Designing an antibody Fv against ribosomal protein eL27

How does an antibody grip a surface built largely from loops? Our site on eL27, a protein of the large ribosomal subunit in jawed vertebrates, mixes greasy side chains, positive charges and glycines that offer only backbone, and each calls for different chemistry.

The target: MGKFMKPGKVVLVLAGGYSGHKVVIMKNIDDGTSDRPYSHALVAGIDRYPQKVTAAMGKNKITKRSKIKSFVKVYKYIHLMPTRYSVDIPLDKSVINKDIFRDPALKCKAQREAKIKFEERYKTGQNKWFFQKLRF

The starting Fv: VH: QVQLVQSGAEVKKPGASVKVSCKAFGYNFLDNLTHWVRQAPGQGLEWVGWIDNYEPFIRYAQKFQGRVTMTRDTSISTAYMELSRLRSDDTAVYYCARSLPELFFRIDSWGQGTMVTVSS VL: DIQMTQSPSSVSASVGDRVTIACQASQYIYNLLNWYQQRPGKAPQLLIYKASTLQSGVPSRFSGSGSGTDFTLTINSLQPEDFATYYCQQSNLLPYTFGGGTKLEIK

The predicted pose of the binder on its target:
Amino acid sequence: MGKFMKPGKVVLVLAGGYSGHKVVIMKNIDDGTSDRPYSHALVAGIDRYPQKVTAAMGKNKITKRSKIKSFVKVYKYIHLMPTRYSVDIPLDKSVINKDIFRDPALKCKAQREAKIKFEERYKTGQNKWFFQKLRF
Amino acid sequence: QVQLVQSGAEVKKPGASVKVSCKAFGYNFLDNLTHWVRQAPGQGLEWVGWIDNYEPFIRYAQKFQGRVTMTRDTSISTAYMELSRLRSDDTAVYYCARSLPELFFRIDSWGQGTMVTVSS
Amino acid sequence: DIQMTQSPSSVSASVGDRVTIACQASQYIYNLLNWYQQRPGKAPQLLIYKASTLQSGVPSRFSGSGSGTDFTLTINSLQPEDFATYYCQQSNLLPYTFGGGTKLEIK
Repeated sequence: MGKFMKPGKVVLVLAGGYSGHKVVIMKNIDDGTSDRPYSHALVAGIDRYPQKVTAAMGKNKITKRSKIKSFVKVYKYIHLMPTRYSVDIPLDKSVINKDIFRDPALKCKAQREAKIKFEERYKTGQNKWFFQKLRF
Repeated sequence: QVQLVQSGAEVKKPGASVKVSCKAFGYNFLDNLTHWVRQAPGQGLEWVGWIDNYEPFIRYAQKFQGRVTMTRDTSISTAYMELSRLRSDDTAVYYCARSLPELFFRIDSWGQGTMVTVSS
Repeated sequence: DIQMTQSPSSVSASVGDRVTIACQASQYIYNLLNWYQQRPGKAPQLLIYKASTLQSGVPSRFSGSGSGTDFTLTINSLQPEDFATYYCQQSNLLPYTFGGGTKLEIK
């Protein structure tokens, strides 16, 4: 099970409001913790997916369509399904970690870090499957 | 066209095991999950579990944990469900079904079912 | 496990009627609900997923609505081929669970 949840792995959320959304593993906690005595993972994912862009579009339209709404959350492994995809998006682990849930300001900063890095990667055209909304 | 073809009906005694097969046609077996769902006579449907046909990532309903084993043979595009230590209340039609992993909630194609009868 | 309760357990109706079937979840499941049709002796067939999205090839007289805990399947202008048993199924938490079914019979 742990080999499927390594950092950088893209997994699907199976339950809750983000069911069907793609997330990247930030930190896997295979043996649990005292306050969460079950396998779980910190993830960063896409809440609102970017719109398609073309080379014919102007810079302003490309920037607007490339906007992403991100989220950070902890999931039990039972609510995650691994995919064959991984990404090497350089998310800053000093900003995105489990301590962010103690303070709404830290969580806001973590979500902003994820948003910035996802938008930068999207604009390069890399990792297209991660940024594609599977249903409309 | 998508089709799932299951092995034939089986009659077993309590304590035995049964292994049901499900052969895939008309879709890329490796790009799909295979679900198993059963239906006791005159009753509703009960999800048993799923297997990812590509890399065998498996989830079982807790009720069957320890008695069910799901496998697949990618060379013949076939999924299997084995249920051990059979009881009379395991008498049911066992269905396989498929979904895409990214659309795991859309179970859109079902096999014809395999009747398993457990009697003394 | 999430319990799914369907009502009514059976309904008699005539061709051309409008029929509604209710499904209630024991806890919040967002819009993560499927509807299936099962004709006698046949495997279930997916009608609707994510509460309201019609599966490809399903006639437009079928519709689904609801979110949270309360969901409905509506069949407008009932046809002879619609006499079957209908099941709801939640897809929010494993194990997936099904309603007890609603048998739709011809009057």

Every structure and outcome here is computed, with nothing measured at the bench. HC and LC mark the antibody's heavy and light chains, each numbered sequentially; residues without a chain label belong to the target.

At the start, HC Leu33, HC Trp50, HC Phe57 and HC Phe104 cover the patch around Leu14 and Met81. The light chain meets the loop from Gly16 to Ser19, and HC Asp31 pairs with Arg84. This is our first working design.

1. LC Tyr30→Glu + LC Ser91→Arg is expected to hurt badly. The tyrosine lies against Gly16 and Gly17, while the serine grazes Leu14. The mutant cannot be placed reliably, so we can only suspect the lost ring, the bulky new charge, or both.

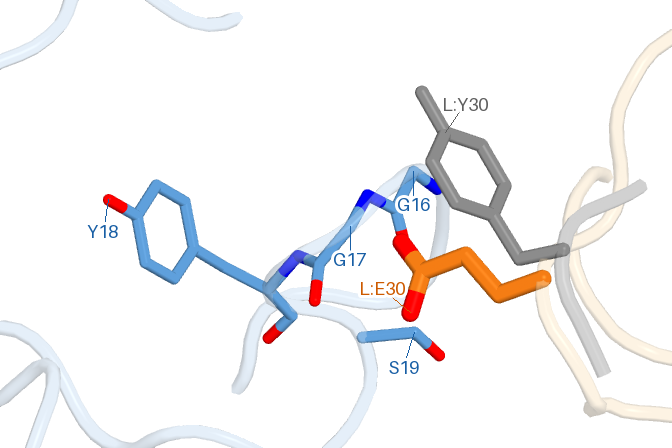
LC Tyr30→Glu beside target Gly16 to Ser19, with the old side chain gray, the new one orange and target residues blue. The close-ups each come from a single predicted structure, whose polar contacts are dashed; some don't hold up in repeat predictions, and the text doesn't count them.

2. LC Tyr49→Arg is also expected to hurt badly. This framework tyrosine just reaches Arg135, and no dependable complex emerges without it. Bringing two positive charges together is a plausible cause.

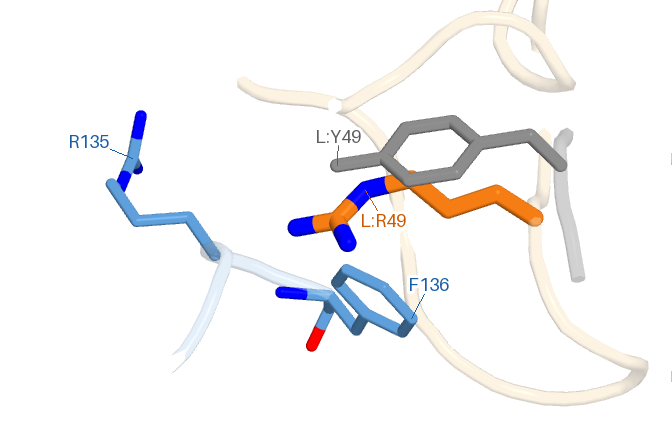
LC Tyr49→Arg with target Arg135 and Phe136.

3. LC Thr53→Glu should make little difference. Neither side chain keeps a contact with the target, and we retain threonine.

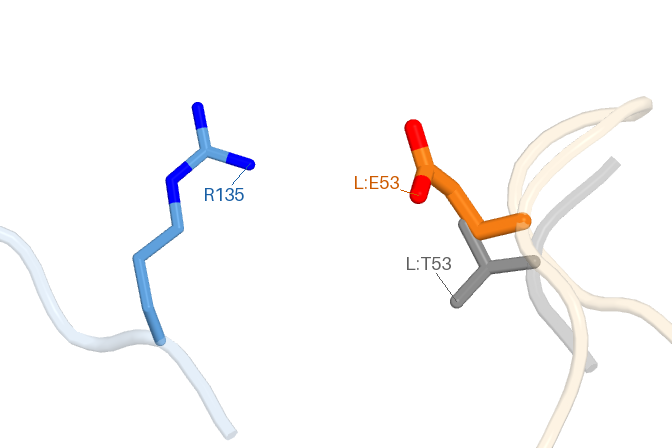
LC Thr53→Glu with target Arg135.

4. HC Leu100→Glu + LC Leu32→Asn is expected to help, and becomes the working design. At LC 32, packing against Ser19 gives way to a hydrogen bond with the Gly16 backbone, while HC 100 has no lasting contact either way. Nearby, LC Lys50 gains a bond to the Ser19 backbone, HC Glu102 reaches Trp129 and HC Leu103 reaches Phe136, although HC Arg59 releases the Leu80 backbone. A small amide seems suited to exposed backbone, but we cannot separate the two mutations.

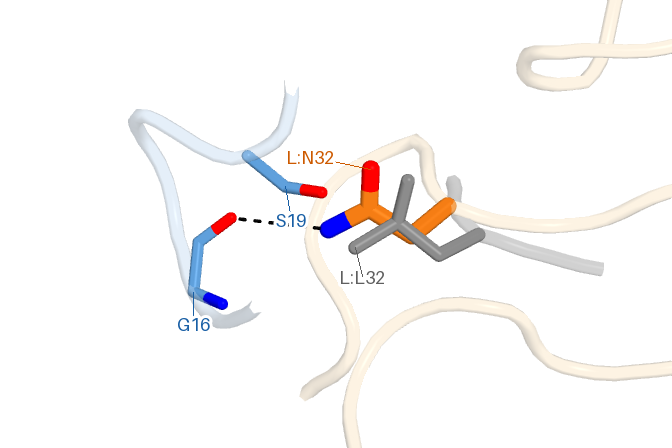
LC Leu32→Asn with target Gly16 and Ser19.

5. We expect HC Phe57→Val + HC Phe104→Tyr to hurt. Valine keeps Pro82 but loses Met1 and Met81. Tyrosine gives up Leu12 while bonding to Ser19 and the backbones of Val13 and Gly20, and HC Arg59 regains its Leu80 bond. Apparently the extra hydrogen bonds do not repay the lost packing.

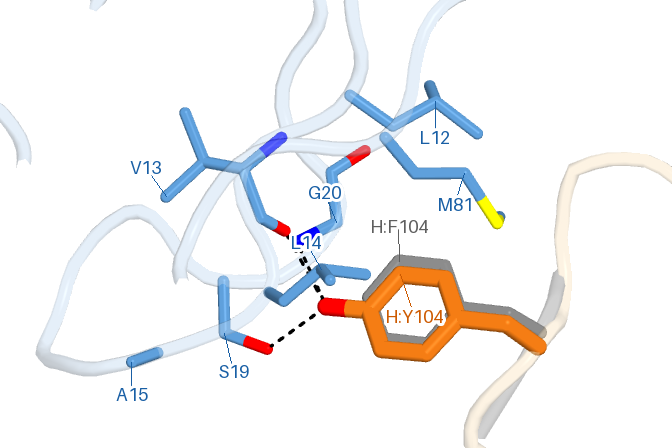
HC Phe104→Tyr among target Leu12 to Ala15, Ser19, Gly20 and Met81.

6. HC Glu102→Met + HC Phe104→Met is expected to hurt severely. The glutamate rests on Trp129 and Leu134, and the phenylalanine nestles among Leu12, Val13, Leu14, Gly20 and Met81. A flexible chain may replace that ring poorly, but the mutant's position is too uncertain to show which mutation matters.

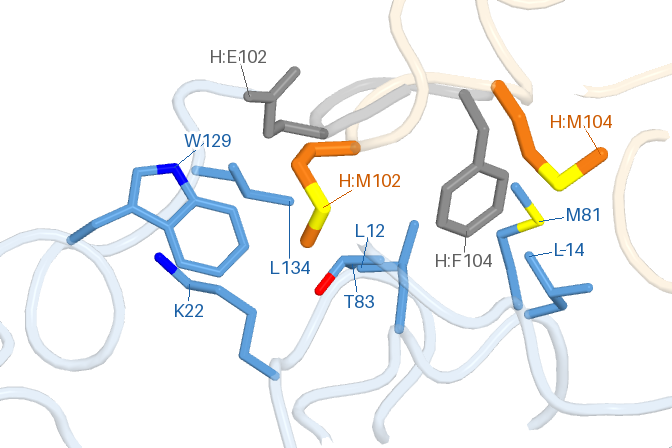
HC Glu102→Met + HC Phe104→Met with target Leu12, Leu14, Met81, Trp129 and Leu134.

7. Next, HC Leu103→Tyr + HC Phe104→Tyr is expected to hurt greatly. The leucine sits against Leu134 and Phe136, next to the phenylalanine's pocket. Two larger, more polar side chains may fit these greasy surfaces poorly, though we have no trustworthy structure to check.

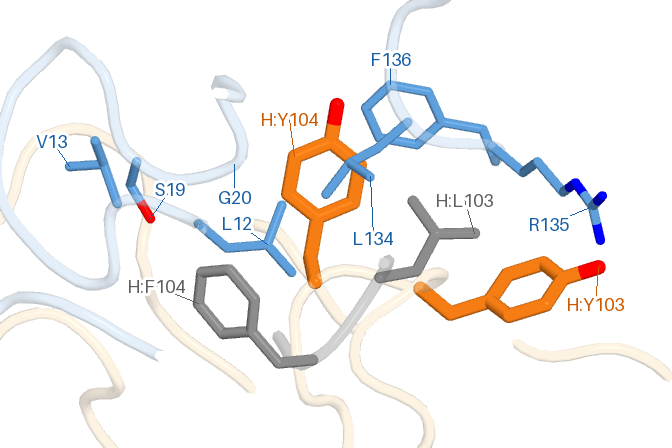
HC Leu103→Tyr + HC Phe104→Tyr with target Leu12, Val13, Gly20, Leu134 and Phe136.

8. HC Tyr54→Glu + HC Pro101→Ile is expected to help, and we carry both forward. The tyrosine, initially against Arg84, has no stable partner in the working design. Glutamate forms a salt bridge with Lys3, and HC Asp52 gains one too. Isoleucine, like proline, only brushes Leu12 and Met81, and adds a light touch on Lys3. Charge pairing could explain the gain, but neither mutation is tested alone.

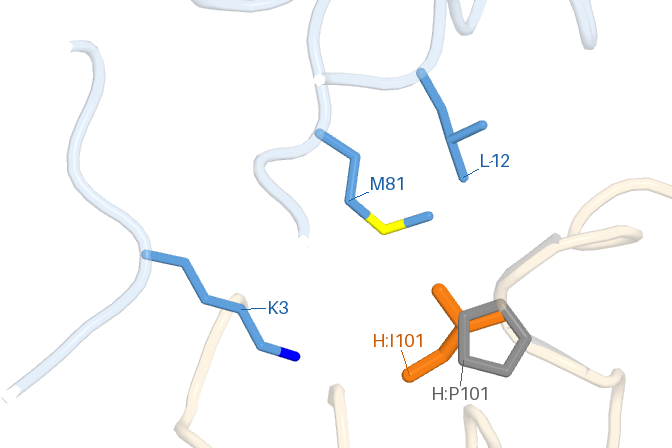
HC Pro101→Ile with target Lys3, Leu12 and Met81.

9. HC Asp52→Asn is expected to help, and joins the working design. Both salt bridges to Lys3 disappear, the asparagine merely skims Met81, and HC Glu54 pairs with Arg84. The contacts do not clearly explain the gain; perhaps removing one of two neighbouring acids eases repulsion within the loop.

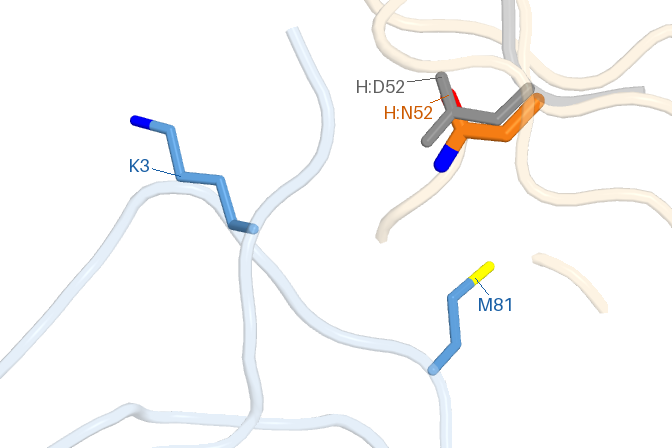
HC Asp52→Asn with target Lys3 and Met81.

10. LC Asn32→Tyr is expected to hurt. Tyrosine abandons the Gly16 hydrogen bond to lean on Ser19 and bond to its backbone. Meanwhile LC Lys50 loses its own bond there, and HC Phe104 loses Val13. The larger ring seems to make its contacts at its neighbours' expense.

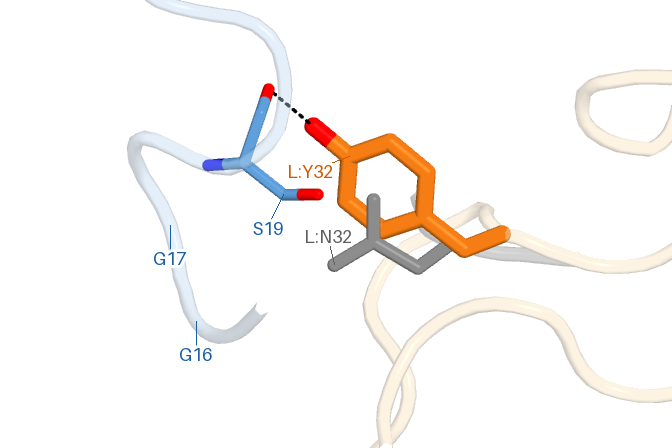
LC Asn32→Tyr with target Gly16, Gly17 and Ser19.

11. Together, HC Arg59→Met + LC Asn92→His are expected to hurt. Arginine lightly touches Tyr77, Ile78 and Leu80, whereas methionine reaches only Ile78. Histidine preserves the bond to the Gly16 backbone and adds packing there, and LC Leu93 picks up His79. These changes leave the cause unclear.

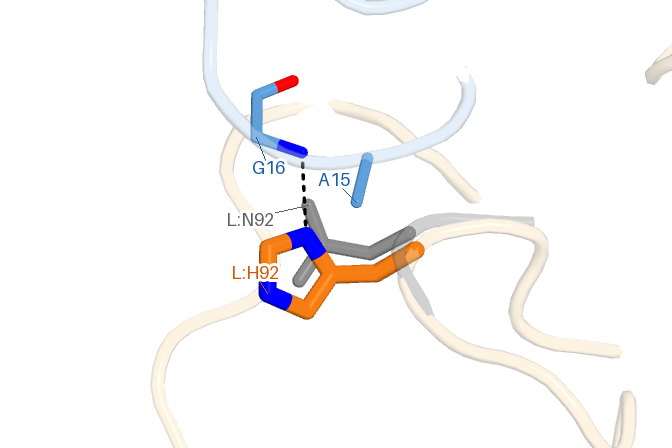
LC Asn92→His with target Ala15 and Gly16.

12. HC Phe104→Leu is expected to hurt badly. The ring spans Leu12 to Leu14, Gly20 and Met81, and with leucine no convincing arrangement is found. Because this mutation stands alone, it suggests that hydrophobicity is not enough: the pocket seems to need the ring's size and flat shape.

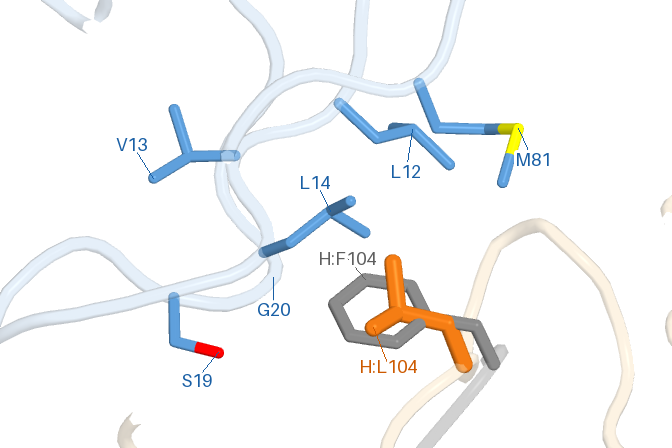
HC Phe104→Leu among target Leu12 to Leu14, Ser19, Gly20 and Met81.

13. We expect LC Ser91→Tyr to hurt a great deal. Either residue makes only glancing contact with Leu14 and Ser19. However, HC Phe104 loses Leu12 and LC Lys50 loses its Ser19 bond, even as HC Arg59 bonds to the Ile78 backbone and HC Ile101 settles onto Met81. Bulk here may disturb the core, which would also fit the arginine in mutant 1.

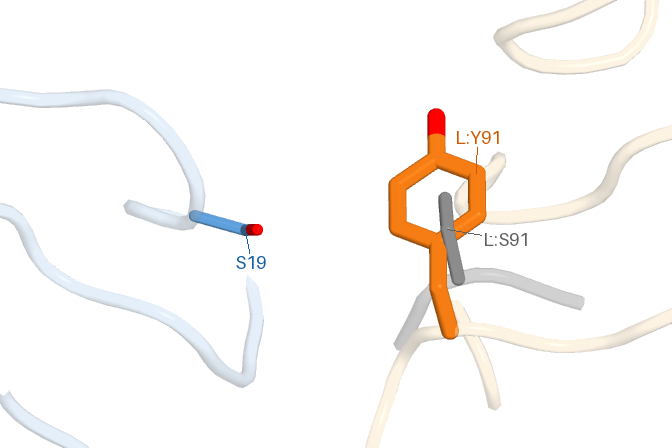
LC Ser91→Tyr with target Ser19.

14. HC Phe104→Tyr + HC Phe105→Arg is expected to hurt severely. The first ring fills the pocket by Leu14, and the second meets Phe136. Adding a hydroxyl and a charge probably suits neither surface, but the mutant yields no reliable complex to inspect.

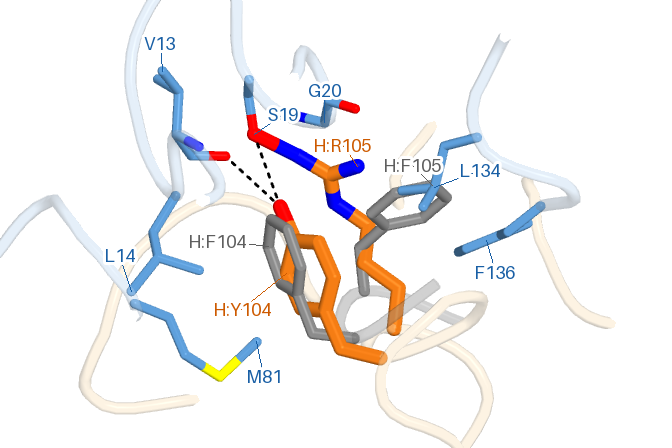
HC Phe104→Tyr + HC Phe105→Arg with target Val13, Leu14, Met81, Leu134 and Phe136.

The best design is therefore mutant 9, carrying HC Asp52→Asn + HC Tyr54→Glu + HC Leu100→Glu + HC Pro101→Ile + LC Leu32→Asn. Its interface is modelled with confidence and predicted to be far better than the starting one.

Its sequence: VH: QVQLVQSGAEVKKPGASVKVSCKAFGYNFLDNLTHWVRQAPGQGLEWVGWINNEEPFIRYAQKFQGRVTMTRDTSISTAYMELSRLRSDDTAVYYCARSEIELFFRIDSWGQGTMVTVSS VL: DIQMTQSPSSVSASVGDRVTIACQASQYIYNNLNWYQQRPGKAPQLLIYKASTLQSGVPSRFSGSGSGTDFTLTINSLQPEDFATYYCQQSNLLPYTFGGGTKLEIK

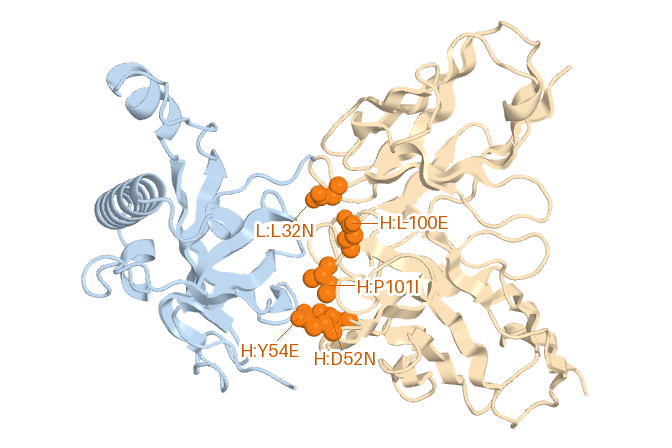
The final complex, with the target pale blue, the binder pale orange and the changed side chains as orange spheres.

So what does this target want? The predictions favor a hydrophobic centre, with phenylalanine at HC 104 supported by HC Leu33, HC Trp50 and HC Phe57 around Leu14 and Met81. Beside it, HC Leu103, HC Phe105 and LC Tyr49 gather on Phe136, and HC Glu102 meets Trp129. Along the glycine-rich loop, they favor the ring of LC Tyr30 and hydrogen bonds to target backbone from LC Asn32, LC Asn92 and LC Lys50. At the edge, they favor acids at HC 31 and HC 54 facing Arg84, with a neutral amide at HC 52. They argue against replacing HC Phe104, putting bulky side chains at LC 32 or LC 91, or placing arginine at LC 49 near Arg135. New contacts seem a poor bargain when they cost the central packing.